User: The target, a PepSY domain-containing protein, is: MGAMKTSIKVLSCTFALLLALWPAARADDDWRSLHDDVRAGRLVSLGSVLDWLEQHYVGNVIEVELDRDDGKVYYEIEMVGPQGQVVEFEFDAATGELVGIEGVNINGMKR
The starting minibinder is: MLSKIEQAKKIFEQAIQLLEEEPENSYEEVKELIIEFAKIILNEEDAKTLISLINKVSEKSPEFIFFVMLQYLERKAKDEKFEEFKEFWDIIQ

Co-folded model of the target and the binder:
């Protein structure tokens, strides 16, 4: 029984080590901080933004970017529309609000 | 030999280890691990979708592409299409 416990604890330490690194390794752009922000509701999920775009516009996503400006986080999504439009959408990542659209013939890809 | 869940878990842990050891210089390695992971745990359609999304991330940040993968996986866990994926997702919560 004792030797068995030792082996099991070594395997469990790998998982516990990952949990222990969470608060100490936190940085603004690291995956743990971003993941925590979404789970806590401080950021909307990227998936919700992409779902919204698919529901309101016809086209294909060609670029996804996260941008930080003046302490705010933005999701920047580029789409190509059925007529070859390249349109960039900017979402406030904290609220999910569409705050910018840049391109030509944007109305031509609205659903 | 190893089940899909065990293979996927090993790849996931390898990616996390790379992110811990080389957070700024592991983009290509983490990306390849994400692609390998997707092919094991997701069906063909969903794997192609995730891989396509990862390839569309312009920022060459291993942290961000791993975050994008997690966001996709969380959406798929809610979709309840894959019993093996849901089991994996429950393990890593």
Where do they meet?

Model: Binder helix 4 lies against the target's W31, L34, H35, V38 and L46, while binder K56 and S58 form backbone hydrogen bonds with target strand residue V64. All structures and binding effects here are computed, not measured.

User: What does the binder mutation Q71->V do?

Model: It is expected to reduce affinity sharply. Binder Q71 rests against target V38, and the mutant cannot be placed reliably. Valine may be too short, or suit the helix poorly.

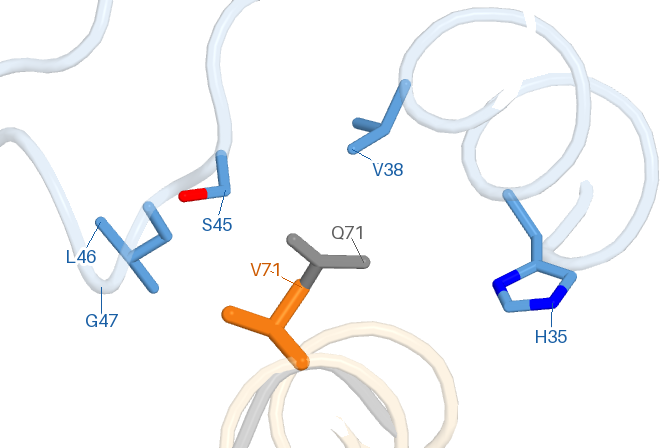
Q71->V, old side chain gray and new orange, with target V38, S45 and L46 in blue. Each close-up shows one of several predicted models, with close polar atoms joined by dashes; only those that persist from model to model count as bonds in the text.

User: And L19->Q/F67->A/Q93->K?

Model: A large reduction in affinity is expected. Binder L19 and F67 both meet target W31, with F67 also covering L34, H35 and V38. No dependable pose remains, plausibly because hydrophobic surface is lost, though no mutation is isolated.

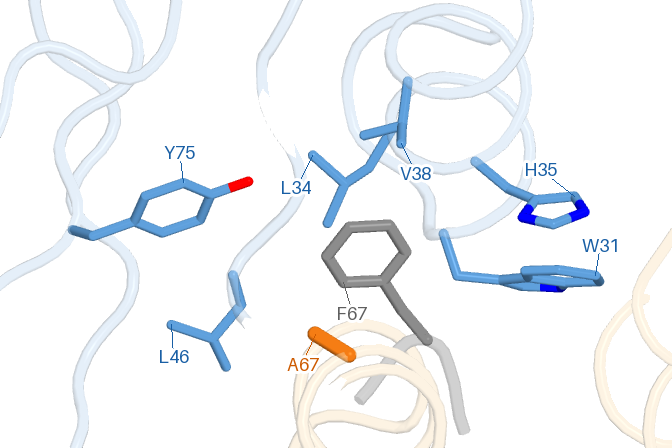
F67->A with target W31, L34, H35 and V38.

User: What about K56->W?

Model: This is expected to greatly reduce affinity. Binder K56 lies against target V61 and I62, hydrogen-bonding to V61's backbone. The mutant's placement is uncertain; tryptophan may be too bulky beside this strand.

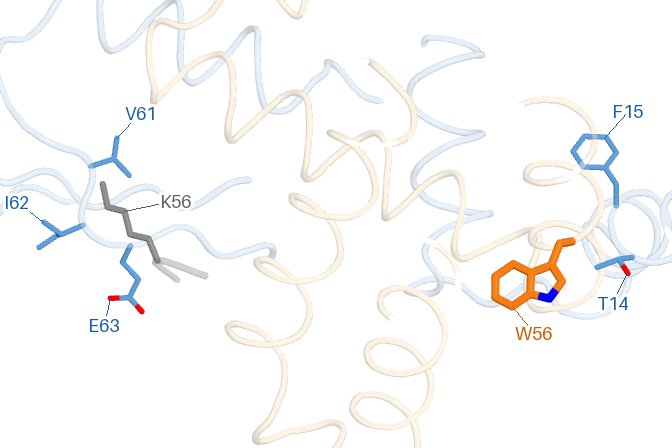
K56->W with target V61, I62 and E63.

User: How does E20->L/F64->M/F66->W fare?

Model: Expected affinity falls steeply, with no reliable pose. Binder F64 originally contacts target E65 and L66, and binder F66 meets target W31. Reshaping either could spoil the fit, but the mutations' effects are inseparable.

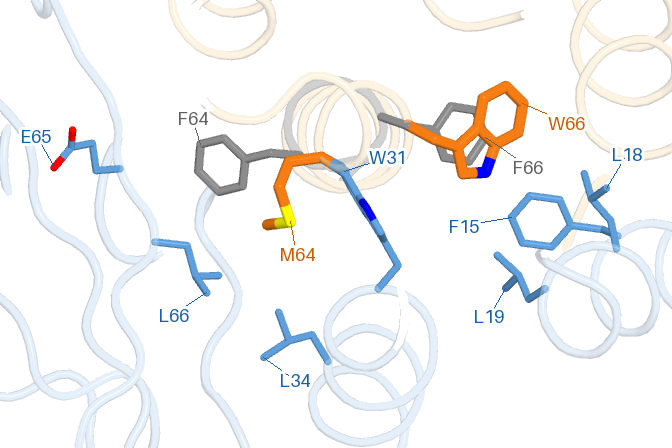
F64->M/F66->W with target W31, E65 and L66.

User: And V57->I?

Model: Affinity is expected to stay about the same. Either side chain only grazes target V64, and the starting design remains the current lead.

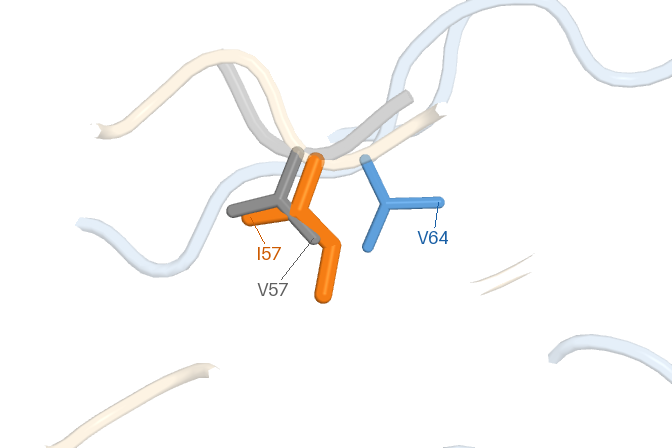
V57->I with target V64.

User: What happens with F67->L?

Model: It is expected to enhance affinity, and becomes the current lead. Leucine keeps target L34 and V38, leaves W31 and H35, and reaches L43. The binder shifts, bringing its S58 and K60 against target E65, so the gain may reflect reseating.

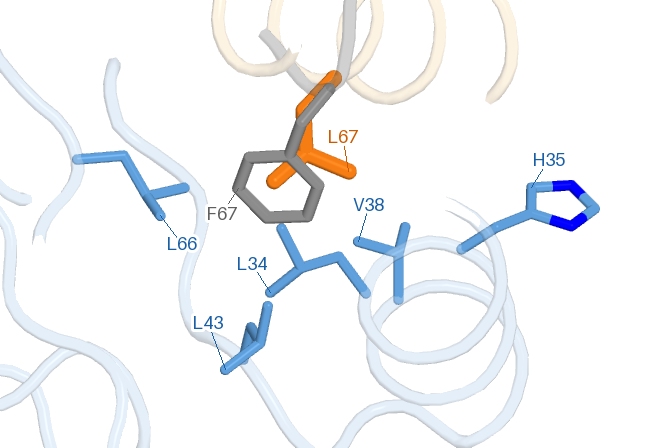
F67->L with target L34, V38 and L43.

User: From there, L19->R/E24->W?

Model: The pair is expected to reduce affinity substantially. Binder L19 brushes target W31, whereas neither new residue holds a contact. The pose moves, separating binder L67 from target V38 and binder Q71 from target Y75, which may explain the loss.

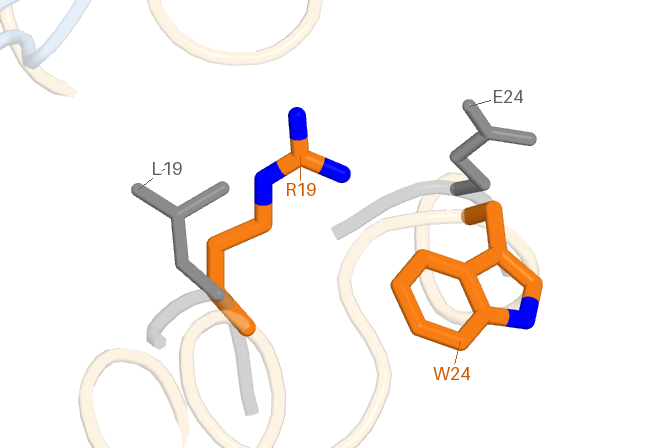
L19->R/E24->W, with no target residue nearby.

User: What about K56->V?

Model: Here it is expected to reduce affinity severely. Binder K56 contacts target V61, I62 and V64, and the mutant has no trustworthy pose to show what replaces that.

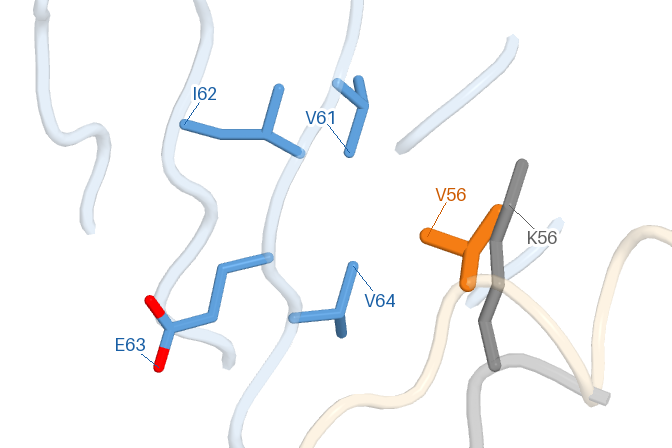
K56->V with target V61, I62 and V64.

User: And T49->Q?

Model: Predicted affinity is greatly reduced, and placement becomes uncertain. Binder T49 has no persistent target contact, so contacts do not explain this.

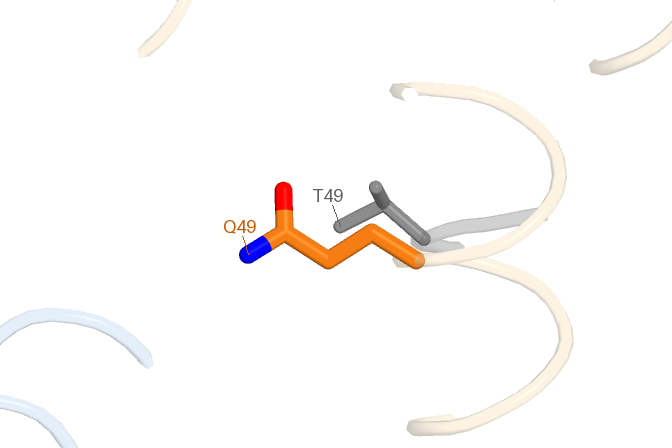
T49->Q, with no target residue nearby.

User: What does E13->R/I92->M do?

Model: It is expected to reduce affinity considerably. Neither original residue steadily engages the target. Binder M92 now reaches target W31 and R32, but the pose shifts and binder S58 and K60 leave target E65, perhaps a poor trade.

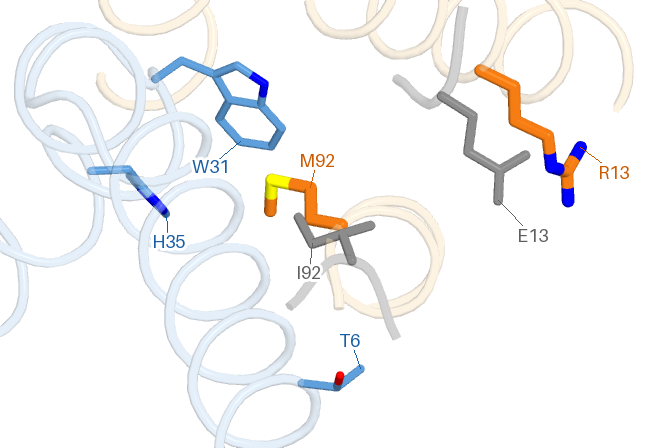
E13->R/I92->M with target T6, W31 and H35.

User: How about E24->L?

Model: A steep reduction in affinity is expected, without a reliable pose. Binder E24 sits in a loop with no lasting target contact, leaving the cause unclear.

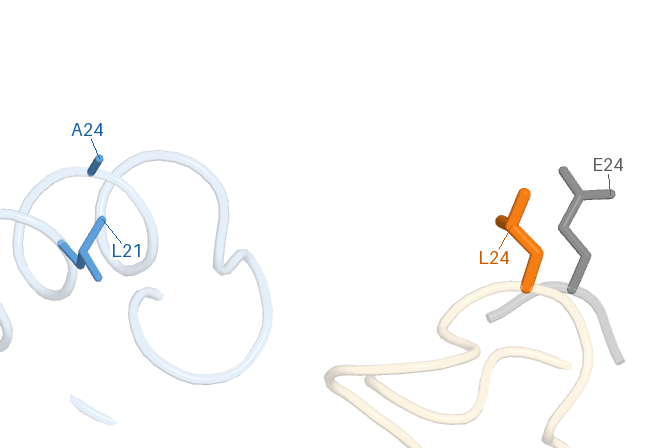
E24->L with target L21 and A24.

User: And P23->Y/S58->R/Q71->V?

Model: This mutant is expected to reduce affinity sharply and cannot be placed confidently. In the current lead, binder S58 hydrogen-bonds to target E63, and binder Q71 to target Y75 and the L46 backbone. Valine's side chain cannot make such bonds, though any of the mutations could contribute.

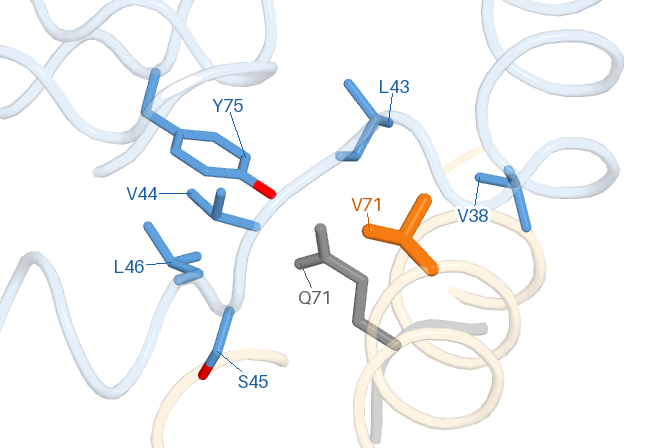
Q71->V with target V38, S45, L46 and Y75.

User: What comes of E20->D/E63->N?

Model: Together they are expected to enhance affinity, and both carry forward. Binder D20 keeps the salt bridge to target R32. Binder position 63 trades contact with target L34 for the D28 to W31 stretch, hydrogen-bonding to D28 and the W31 backbone. A neutral amide plausibly suits this acidic loop better than glutamate, although neither mutation is tested alone.

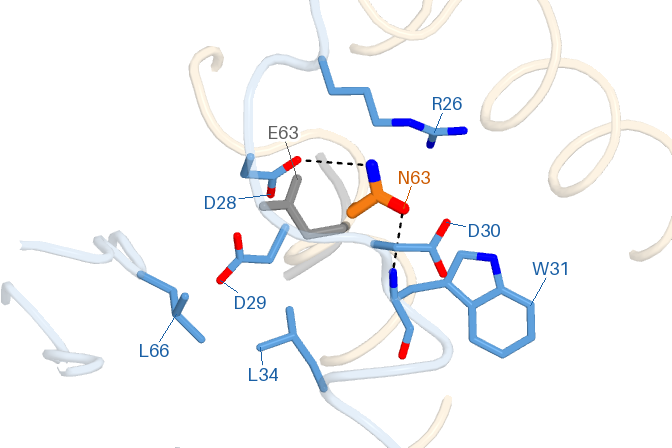
E63->N with target D28, D29, D30 and W31.

User: And I11->L/P62->A?

Model: They are expected to greatly reduce affinity. Binder P62 rests on target D28, a contact alanine loses, while binder position 11 makes no steady contact either way. Proline may also help set the start of helix 4.

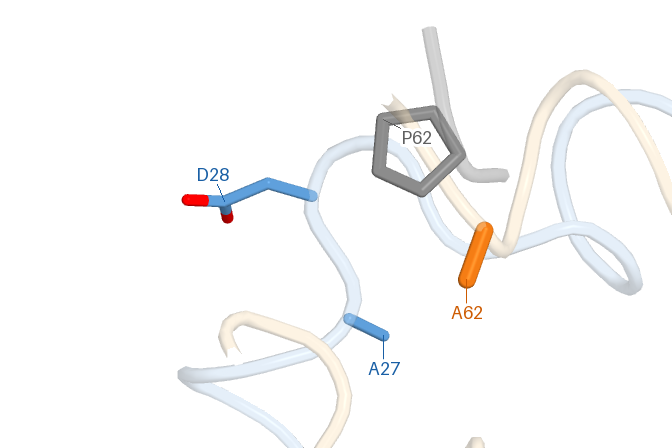
P62->A with target A27 and D28.

User: What about K56->V/W89->L/I92->V?

Model: Enhanced affinity is expected, making this the current lead. Binder V56 preserves lysine's contacts with target V61, I62 and V64. In binder helix 5, L89 holds no contact and V92 newly skims target W31, H35 and R39. Since K56->V alone fares badly in an earlier background, its effect apparently depends on other residues; contacts do not explain the gain.

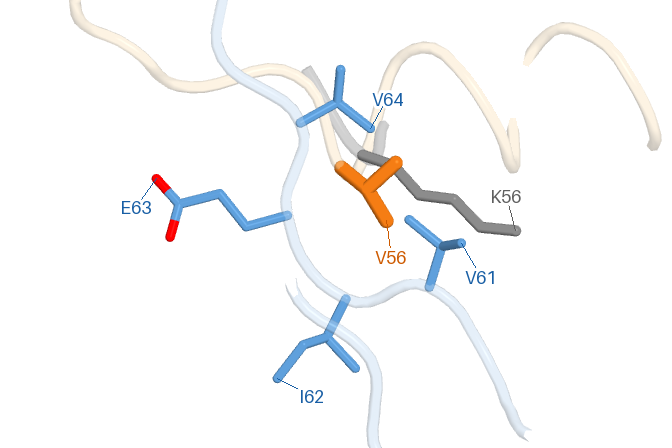
K56->V with target V61, I62 and V64.

User: How does L67->F fare?

Model: It is expected to reduce affinity strongly. Phenylalanine keeps leucine's contacts with target L34 and H35 and adds V38, but binder S58 loses target E65. The larger ring may disturb the seating in this background.

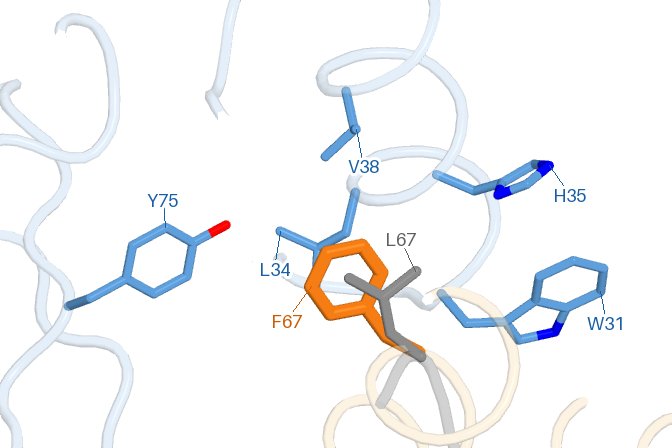
L67->F with target L34, H35 and V38.

User: And I11->L/L67->F/F85->Y?

Model: This combination is expected to enhance affinity and becomes the current lead. Binder F67 again adds target V38, binder Y85 grazes target H35, and binder K60 gains a salt bridge to target E65. Given the result for L67->F alone, I11->L, F85->Y or both probably help accommodate the ring, though binder L11 has no steady target contact.

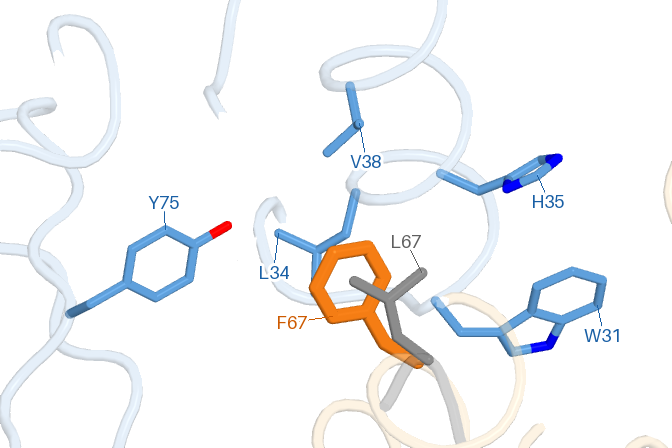
L67->F with target W31, L34, H35 and V38.

User: Which design is best overall?

Model: The current lead, with predicted affinity far above the start and a confidently modelled interface, carries I11->L/E20->D/K56->V/E63->N/F85->Y/W89->L/I92->V. Its sequence is: MLSKIEQAKKLFEQAIQLLDEEPENSYEEVKELIIEFAKIILNEEDAKTLISLINVVSEKSPNFIFFVMLQYLERKAKDEKFEEYKEFLDIVQ

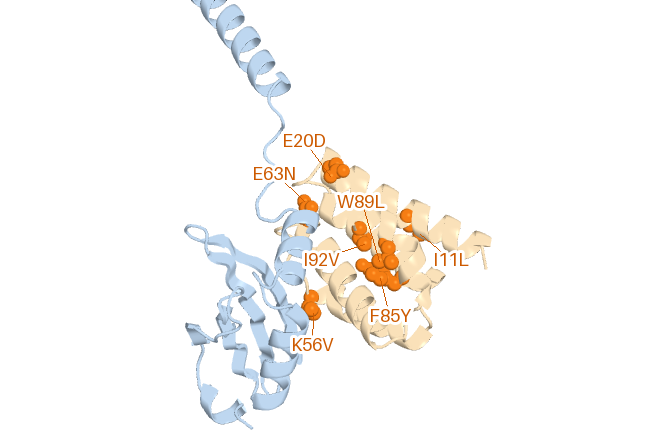
The final complex, target pale blue and binder pale orange, with side chains that differ from the start as orange spheres.

User: What does this target want from a binder?

Model: The predictions favor hydrophobic cover for the target's helices: binder I16, F66 and L70 on target W31, binder F67 on target L34, H35 and V38, and binder V68 on target L46. Whether leucine or phenylalanine suits position 67 depends on the surrounding sequence. Along the strand, they favor backbone pairing of binder 56 and 58 with target V64, with binder F64 against target V64, E65, L66 and Y75.

Polar partners complete the interface. Binder D20, K60 and R75 form salt bridges with target R32, E65 and D51, respectively, binder E74 hydrogen-bonds to target H35, and the binder's neutral N63 sits beside the acidic loop.

In the binder, the predictions disfavor tryptophan at 56 and valine at 71 and, less certainly, alanine at 62 or 67. Even positions without steady contacts, such as 24 and 49, can be sensitive, so each mutation needs judging in the design that carries it.